Design review of an antibody Fv against a Coccomyxa rhodanese domain-containing protein

Target sequence: MPIGFIEGKELAALLRGPEKASTCVLDVRDADFAGGHIPGVLNIWSDEFAGDDSVDSIIKQHAFTQYKMIVVTCFMSQQRGPSCARRVDSRLEMLNDPGRPAVKVLYGGMRKFKQDYAGQPDLLEDC

Starting heavy and light chains: VH: EVQLVESGGGLVKPGGSLKLSCTASGFTFSKYDMSWVRQTPEKRLEWVAFISRGGKLKYYPDTVKGRFTISRDNAENTLYLQMSSLKSEDTAIYYCARVDDSGLAYWGLGTTLTVSS VL: DIQMTQSPSSLSASLGGRVTITCKASQDVYKQLAWYQHKPGKGPRLLIHYADELLPGIPSRFSGSGSGRDYSFSISNLEPEDVATYYCLQVLFLYSFGAGTKLELK

Predicted complex (target, then binder):
């Protein structure tokens, strides 16, 4: 099951435009969440995605089906992000909802996003 | 400085069991995911197990799934690999590696497992 | 599971020369690809991540490139310490290593 990536510039455009309310940013960092994050981000540690029941509960609790896009990130988007994104996408597919959100991983993770958008508080807070 | 020290390797007969340990120092162990990787006698590198920093997410390739169990004790800064139903193809040097989001960034020097009748 | 096809299996080159090693993934890995150097008696050393980003302290004569399924790694101005086996690794989902390329000097 391939998972797509989204560039930081595209995510920034979504967050600054009319699609902001229909875009969920899911940051799966844990202790390394410190040092800056996207305002309004949903932070759920990657360990919480270990089982299907846990993922189903997260989808329900945070109403993932109401978004057009779920953008998953971690620090570099090289394991935690892609893994969690695949699990979310797989469980959403099981719902067989033709209107289900697209699930994407932030290319370059928060490391690149923080570099690219330093000093822009609409995109990064608590730096 | 980051240090990873593997131990527990040895000579085991096919079908046997062995538990490897990896002791970590020079960093906050509980902040990092960990992996085991082995180097076969043919000099191929094969990933064999992954565990998340909180210990809940575990992954294995099909070649060892059901036979190997990765675990960690964050209070003791120690990573483990419990191996059972060992086969001759499990003969290798076993490395523990610290997982950063950038990949497998730091490795130990390895411990050798030989599975031989 | 993502398969990595690395070639060639071995190389022989002269000091000061240049070599190129390739890896092809069975599917798009979105530049989630690393290159390692491995010498006997030591653990593998991470040289490059994100296909083309050098780790701190790695000499600029090492380079990486590629996207999609096709990736390349080059060493220019070869030095004696570059004698090693080199591996690619995809880190998109799980881990898959290429089979390795043994580099020797003529």
């Amino acid at each position: 099951m391939p998972i797509g990536f989204i560039e930081g510039k595209e995510l920034a455009a979504l967050l600054r435009g009319p699609e902001k309310a229909s875009t969920c940013v899911l940051d799966v960092r844990d202790a390394d969440f410190a040092g800056g994050h996207i305002p309004g981000v949903l932070n759920i540690w990657s360990d919480e995605f270990a089982g299907d029941d846990s993922v189903d509960s997260i989808i329900k609790q945070h109403a993932f089906t109401q978004y057009k896009m779920i953008v998953v990130t971690c620090f570099m988007s090289q394991q935690r992000g892609p893994s969690c994104a695949r699990r979310v996408d797989s469980r959403l597919e099981m719902l067989n909802d033709p209107g289900r959100p697209a699930v994407k991983v932030l290319y370059g993770g928060m490391r690149k996003f923080k570099q690219d958008y330093a000093g822009q508080p609409d995109l990064l807070e608590d730096c | 400085e980051v240090q990873l020290v593997e131990s527990g390797g040895g000579l085991v007969k096919p079908g046997g069991s062995l538990k490897l340990s990896c002791t970590a120092s020079g960093f906050t162990f509980s902040k990092y995911d960990m992996s085991w990787v082995r180097q076969t006698p043919e000099k191929r590198l094969e990933w064999v197990a992954f565990i998340s920093r909180g210990g809940k997410l575990k992954y294995y390739p099909d070649t060892v799934k059901g036979r190997f169990t990765i675990s960690r004790d964050n209070a003791e800064n120690t990573l483990y690999l419990q191996m059972s139903s060992l086969k001759s193809e499990d003969t290798a040097i076993y490395y523990c590696a610290r997982v950063d989001d950038s990949g497998l960034a730091y490795w130990g020097l390895g411990t050798t497992l030989t599975v031989s009748s | 599971d993502i398969q990595m096809t690395q070639s060639p299996s071995s190389l022989s080159a002269s000091l000061g020369g240049r070599v190129t090693i390739t890896c092809k993934a069975s599917q798009d890995v979105y530049k989630q690809l690393a290159w390692y150097q491995h010498k006997p008696g030591k653990g593998p050393r991470l040289l490059i991540h994100y296909a083309d980003e050098l780790l701190p302290g790695i000499p600029s004569r090492f380079s990486g490139s590629g996207s999609g399924r096709d990736y390349s790694f080059s060493i220019s101005n070869l030095e004696p310490e570059d004698v090693a086996t080199y591996y690619c690794l995809q880190v998109l989902f799980l881990y898959s290593f290429g089979a390795g390329t043994k580099l020797e000097l003529k």

The site on the target runs from a charged patch around Asp30, Asp47 and Arg80, which faces the heavy chain, across a loop from Phe75 to Gln79, to Phe5 and Tyr107, which face the light chain. Numbering is sequential along each chain, and residues without a chain label belong to the target. All structures and outcomes are computed, with no experimental confirmation.

The first candidate changes heavy-chain serine 102, which grazes Met76 and Gln78, to glycine. This is predicted to weaken binding relative to the starting design, the running best. No reliable pose emerges; glycine may loosen the loop.

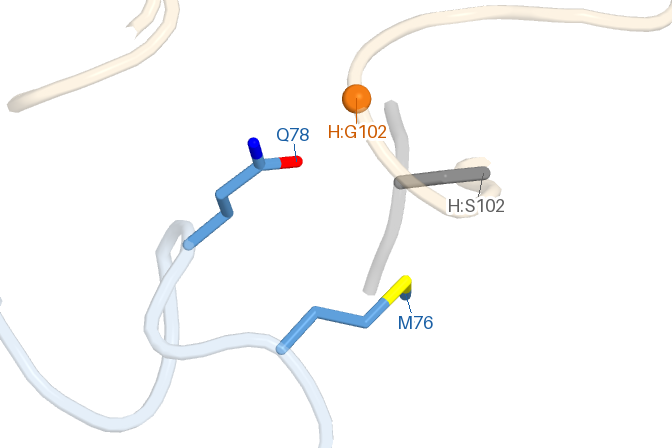
Heavy-chain serine 102 to glycine near Met76 and Gln78, with the old side chain gray, the new orange and target residues blue. In every panel, a dashed line is a polar contact in that particular model; the discussion ignores those that don't recur across predictions.

Light-chain lysine 31, in slight contact with Tyr107, changes to tryptophan. The predicted interface is likely worse than that of the running best. The placement is uncertain, and the large ring may not fit here.

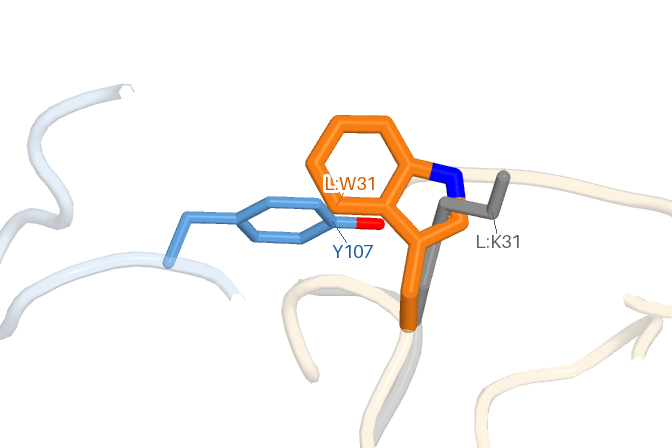
Light-chain lysine 31 to tryptophan near Tyr107, overlaid on the earlier pose.

Heavy-chain serine 52, which hydrogen-bonds to Asp47, changes to arginine. Predicted recognition of the target is far poorer, with no dependable pose. Although arginine complements aspartate in charge, it is probably too long to replace this close hydrogen bond.

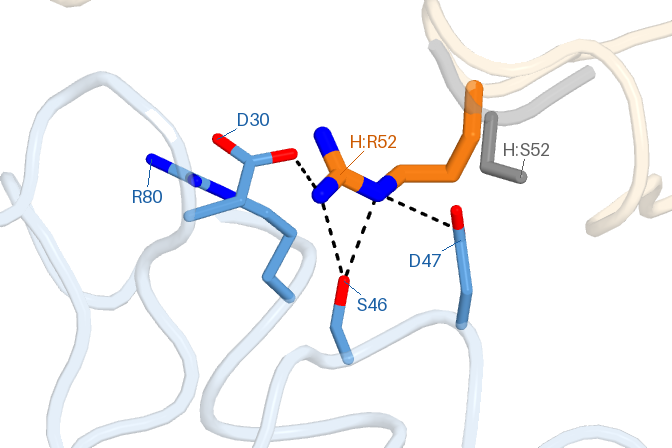
Heavy-chain serine 52 to arginine, with Asp30, Ser46, Asp47 and Arg80.

One candidate combines light-chain alanine 51 to serine, phenylalanine 93 to isoleucine and leucine 94 to glycine. The alanine has no steady contact, the phenylalanine rests on Arg86, and the leucine's backbone bonds to Gln79. Predicted affinity rises sharply, and this becomes the running best. Light-chain Ile93 reaches Pro82 and Ser83 as well as Arg86, light-chain Gly94 keeps the backbone bond, and light-chain Ser51 stays off the target. Light-chain Leu92 gains a backbone bond to Gln79, while some heavy-chain contacts lapse. The loop may sit more snugly, but no single change can be credited.

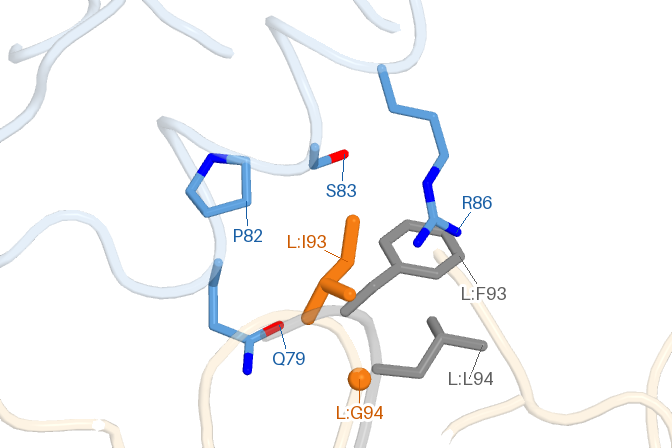
Light-chain phenylalanine 93 to isoleucine and leucine 94 to glycine, with Gln79, Pro82, Ser83 and Arg86.

Heavy-chain aspartate 33 to proline comes with heavy-chain aspartate 101 to leucine and light-chain tyrosine 95 to glutamine. The first old residue brushes Arg80, the second lies on Phe75 and Met76 with a backbone bond to Gln78, and the third rests on Gln79. The combination severely compromises predicted affinity. No pose is trustworthy; lost negative charge near Arg80 or strain from proline could contribute.

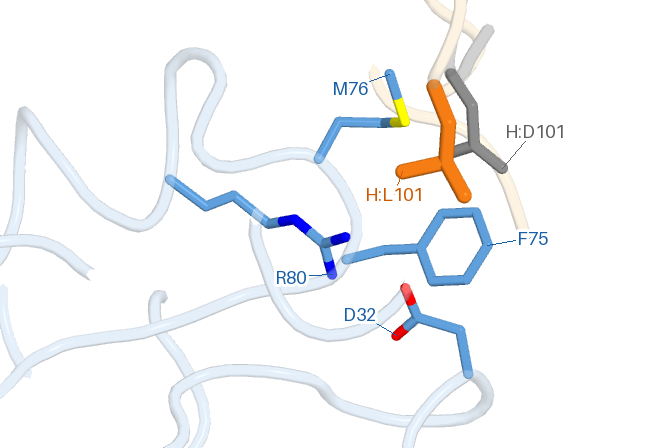
Heavy-chain aspartate 101 to leucine, overlaid on the earlier pose, with Asp32, Phe75, Met76 and Arg80.

Light-chain tyrosine 30, which lies against Phe5 and Tyr107, changes to histidine. Compared with the running best, this produces looser predicted binding. Histidine touches both partners, but its smaller, more polar ring probably covers them less well.

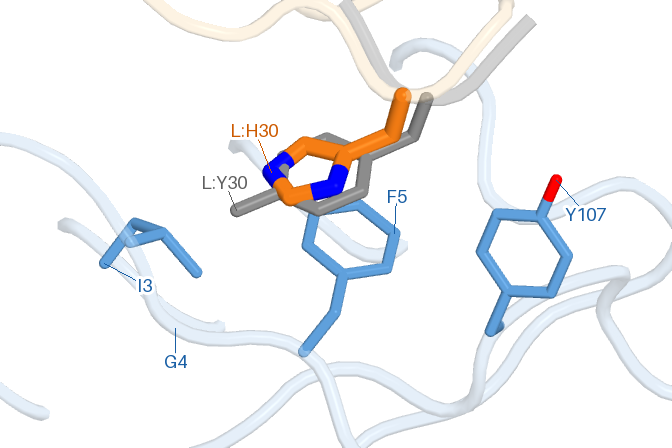
Light-chain tyrosine 30 to histidine, with Ile3, Gly4, Phe5 and Tyr107.

Heavy-chain tyrosine 59, lightly touching Gln79, Ser83 and Arg87, changes to lysine. This is predicted to weaken binding greatly, and the pose is unresolved. A positive charge near Arg87 and the loss of the ring are plausible causes.

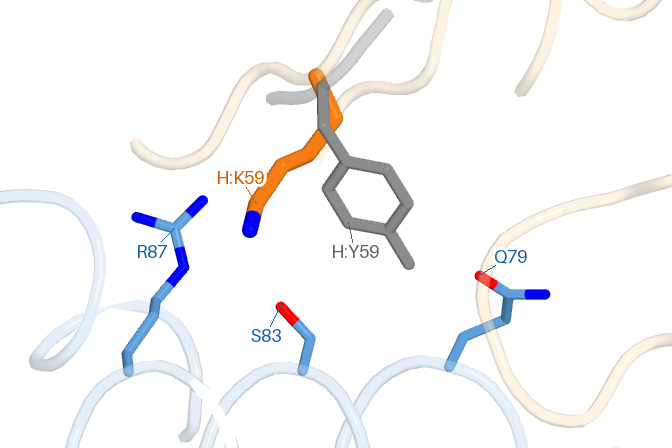
Heavy-chain tyrosine 59 to lysine, overlaid on the earlier pose, with Gln79, Ser83 and Arg87.

Heavy-chain leucine 57, nestled against Ala50 and Arg87, changes to glutamate. The predicted interface is likely far worse than that of the running best. There is no reliable pose. Glutamate might pair with Arg87, but it removes nonpolar packing and puts negative charge near Asp47.

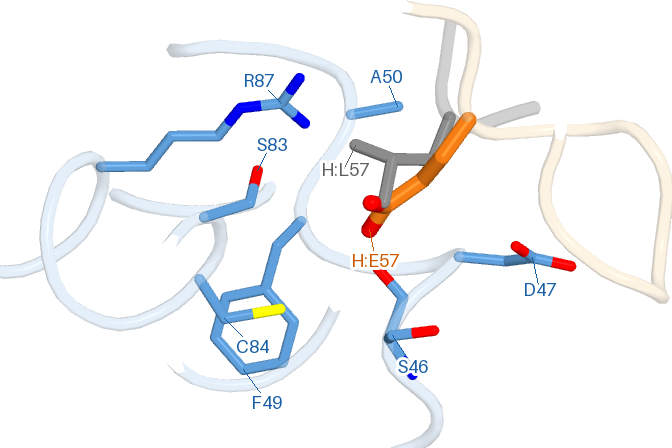
Heavy-chain leucine 57 to glutamate, with Ser46, Asp47, Ala50 and Arg87.

Heavy-chain tyrosine 59 to phenylalanine accompanies light-chain glutamine 32 to leucine and light-chain tyrosine 95 to leucine. The first tyrosine skims Gln79, Ser83 and Arg87, the glutamine hydrogen-bonds to Gln78 and the backbone of Met76 and Ser77, and the second tyrosine rests on Gln79. Predicted recognition is about equal, so the running best stands. Heavy-chain Phe59 meets Ser83, light-chain Leu32 lies on Gln78, and light-chain Leu95 only grazes Gln79. The glutamine's bonds seem dispensable, though gains and losses may cancel.

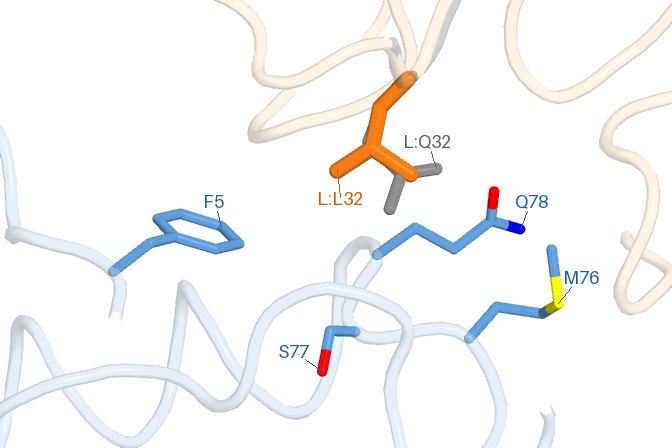
Light-chain glutamine 32 to leucine, with Phe5, Met76, Ser77 and Gln78.

Heavy-chain glycine 55 to lysine joins light-chain glycine 94 to alanine and light-chain tyrosine 95 to asparagine. The old residues respectively brush Asp47, bond to Gln79 through the backbone, and rest on Gln79. Predicted affinity falls. The lysine only brushes Asp47, and the asparagine hydrogen-bonds to Gln79, but light-chain positions 91 and 94 lose their backbone bonds to it, which may be the greater cost.

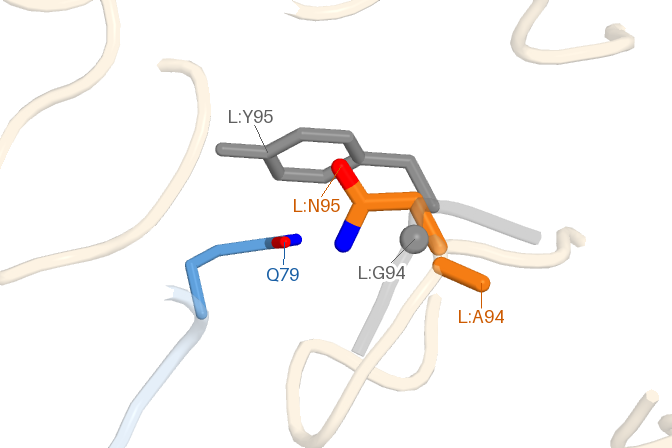
Light-chain tyrosine 95 to asparagine and glycine 94 to alanine, with Gln79.

Light-chain glycine 94 to histidine is paired with light-chain tyrosine 95 to leucine, at the same two contacts with Gln79. The pair compromises predicted affinity. Leucine keeps the packing, but histidine only skims Gln79 and Arg86, and light-chain positions 92 and 94 lose their backbone bonds. Disruption around Gln79 is again a plausible cause.

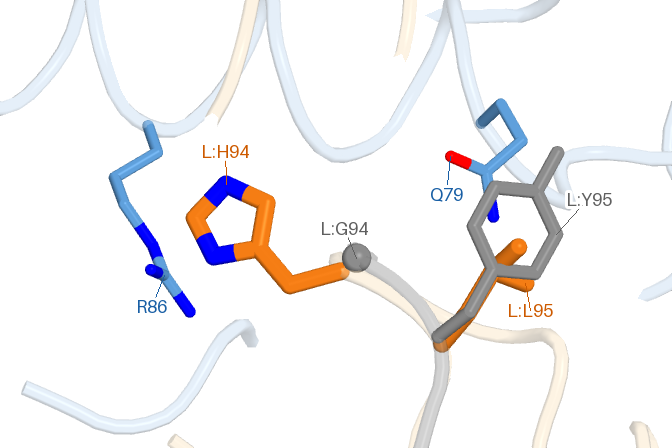
Light-chain glycine 94 to histidine and tyrosine 95 to leucine, with Gln79 and Arg86.

Light-chain tyrosine 30, against Phe5 and Tyr107, changes to glutamate, while light-chain tyrosine 50, lightly touching Met76, Tyr107, Gly108 and Arg111, changes to serine. Together they produce much looser predicted binding and no credible pose. Removing both rings probably leaves this largely nonpolar patch poorly covered.

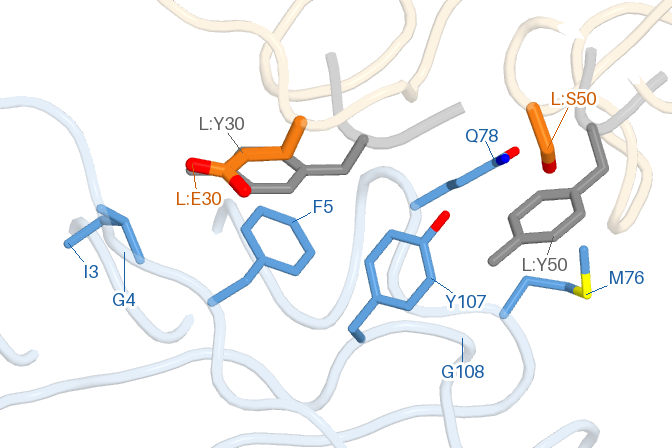
Light-chain tyrosine 30 to glutamate and tyrosine 50 to serine, with Phe5, Met76, Gln78 and Tyr107.

Light-chain leucine 92, which contacts Phe5 and bonds backbone to backbone with Gln79, changes to phenylalanine. This is predicted to weaken binding greatly. No pose is dependable, and the wider ring may crowd the loop away from Gln79.

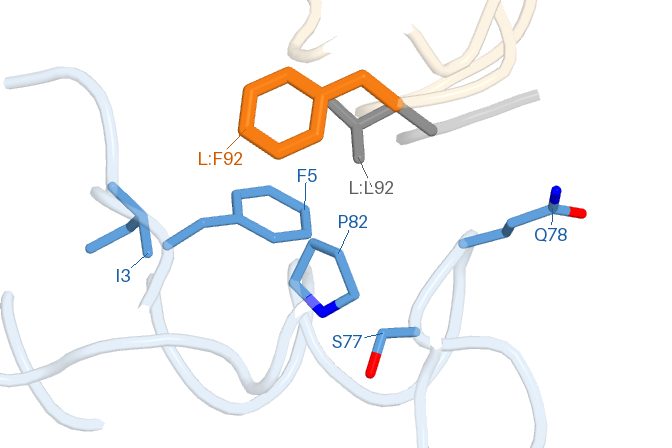
Light-chain leucine 92 to phenylalanine, with Phe5, Ser77, Gln78 and Pro82.

Light-chain glutamine 32, hydrogen-bonded to Gln78 and the backbone of Met76 and Ser77, changes to alanine. The predicted interface is likely far better, making this the running best. Alanine gives up those bonds but still touches Gln78. Light-chain Tyr50 settles onto Met76 and heavy-chain Lys56 regains a salt bridge to Glu48, while some heavy-chain packing is lost. A small side chain may relieve crowding, which the leucine tried earlier would do less well.

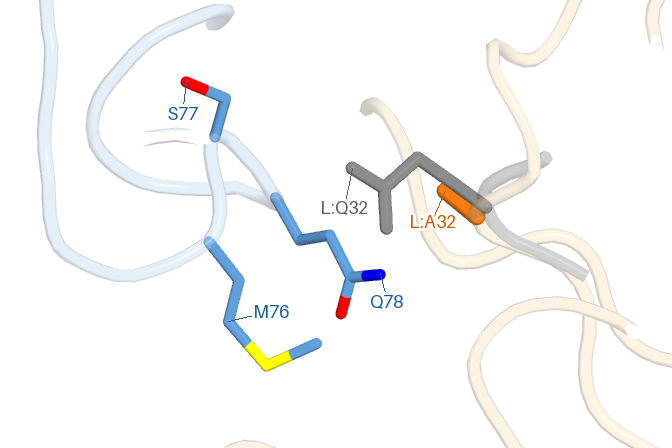
Light-chain glutamine 32 to alanine, with Met76, Ser77 and Gln78.

Heavy-chain glycine 55, which brushes Asp47, changes to tyrosine, and light-chain valine 91, which rests on Gln78 and bonds to Gln79 through its backbone, changes to threonine. Predicted recognition improves, and both changes enter the running best. Threonine, similar to valine in shape, keeps the backbone bond and adds a hydrogen bond to Gln78. The tyrosine only brushes Asp47, and heavy-chain Tyr59 loses a bond to Ser83. The new hydroxyl at Gln78 is a plausible source of the gain, but neither change is tested alone.

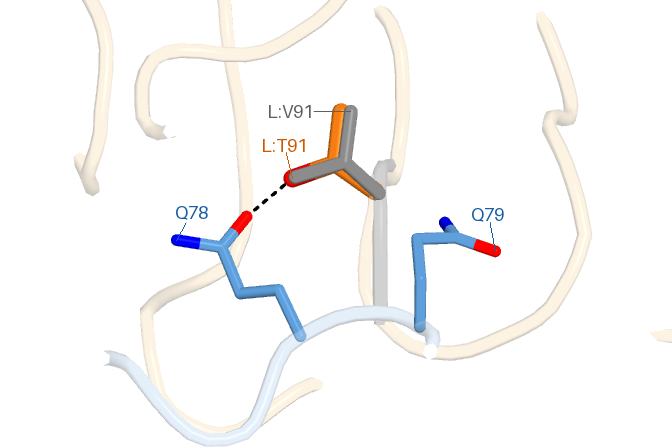
Light-chain valine 91 to threonine, with Gln78 and Gln79.

Heavy-chain leucine 57, against Ser46, Asp47 and Ala50, changes to valine, and heavy-chain aspartate 101, on Phe75 and near the like-charged Asp32, changes to serine. Predicted affinity falls steeply, without a reliable pose. Both shorter side chains may lose packing, outweighing any relief of charge repulsion.

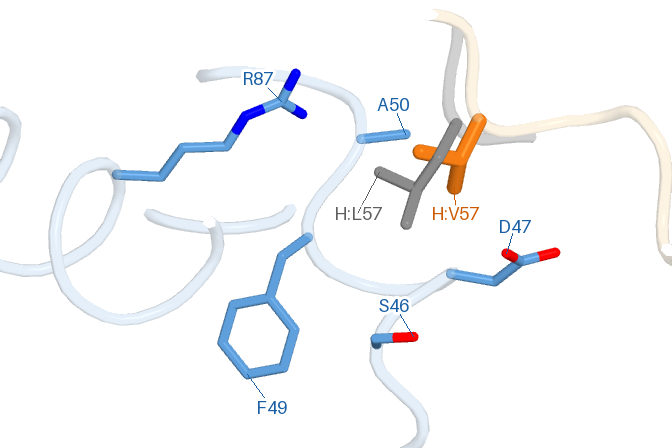
Heavy-chain leucine 57 to valine, overlaid on the earlier pose, with Ser46, Asp47, Ala50 and Arg87.

Light-chain tyrosine 30, still against Phe5 and Tyr107, changes to leucine. This compromises predicted affinity. Leucine keeps both partners and light-chain Lys31 gains contact with Tyr107, so the contacts alone do not explain the loss. As with histidine, tyrosine's broader aromatic face may be what is missing.

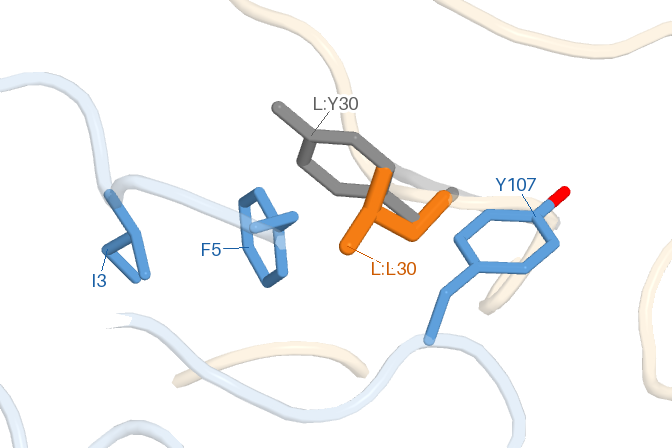
Light-chain tyrosine 30 to leucine, with Ile3, Phe5 and Tyr107.

The best design overall carries heavy-chain Tyr55 and light-chain Ala32, Ser51, Thr91, Ile93 and Gly94. It is predicted to bind far better than the start, with a confidently modelled interface.

Final heavy and light chains: VH: EVQLVESGGGLVKPGGSLKLSCTASGFTFSKYDMSWVRQTPEKRLEWVAFISRGYKLKYYPDTVKGRFTISRDNAENTLYLQMSSLKSEDTAIYYCARVDDSGLAYWGLGTTLTVSS VL: DIQMTQSPSSLSASLGGRVTITCKASQDVYKALAWYQHKPGKGPRLLIHYSDELLPGIPSRFSGSGSGRDYSFSISNLEPEDVATYYCLQTLIGYSFGAGTKLELK

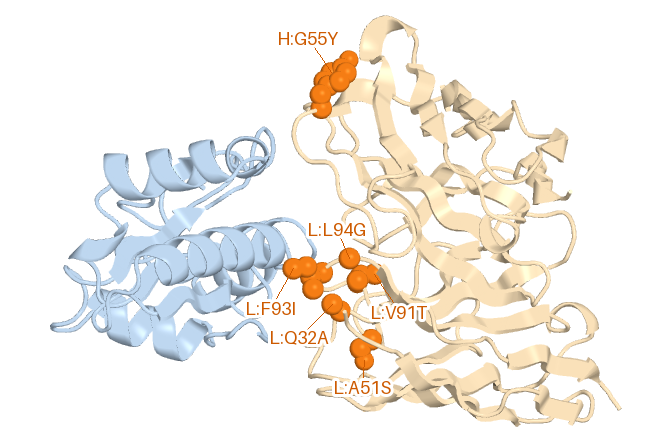
The final complex, with the target pale blue, the binder pale orange and changed side chains as orange spheres.

The predictions favor a close fit around Gln78 and Gln79, with backbone bonds from light-chain positions 91, 92 and 94 and a small side chain at light-chain 32, where alanine gives the only gain traceable to a single change. They favor light-chain Tyr30 and Leu92 against Phe5. Light-chain Thr91 at Gln78, Ile93 on the Pro82 to Arg86 helix and the flexible Gly94 are supported only in combination. At the charged patch, they favor the short hydroxyl of heavy-chain Ser52 for Asp47, nonpolar heavy-chain Leu57 beside Ala50, and a ring at heavy-chain 59. Heavy-chain Asp101 seems worth keeping, though it is never changed alone. Salt bridges from heavy-chain Arg53 to Asp30, heavy-chain Lys56 to Glu48 and light-chain Glu53 to Arg111 complete the modelled interface but remain untested.

The predictions argue against extra bulk at light-chain 31 and 92 or heavy-chain 52, glycine at heavy-chain 102, charge at heavy-chain 57 or 59, and changes that disturb the backbone bonds to Gln79.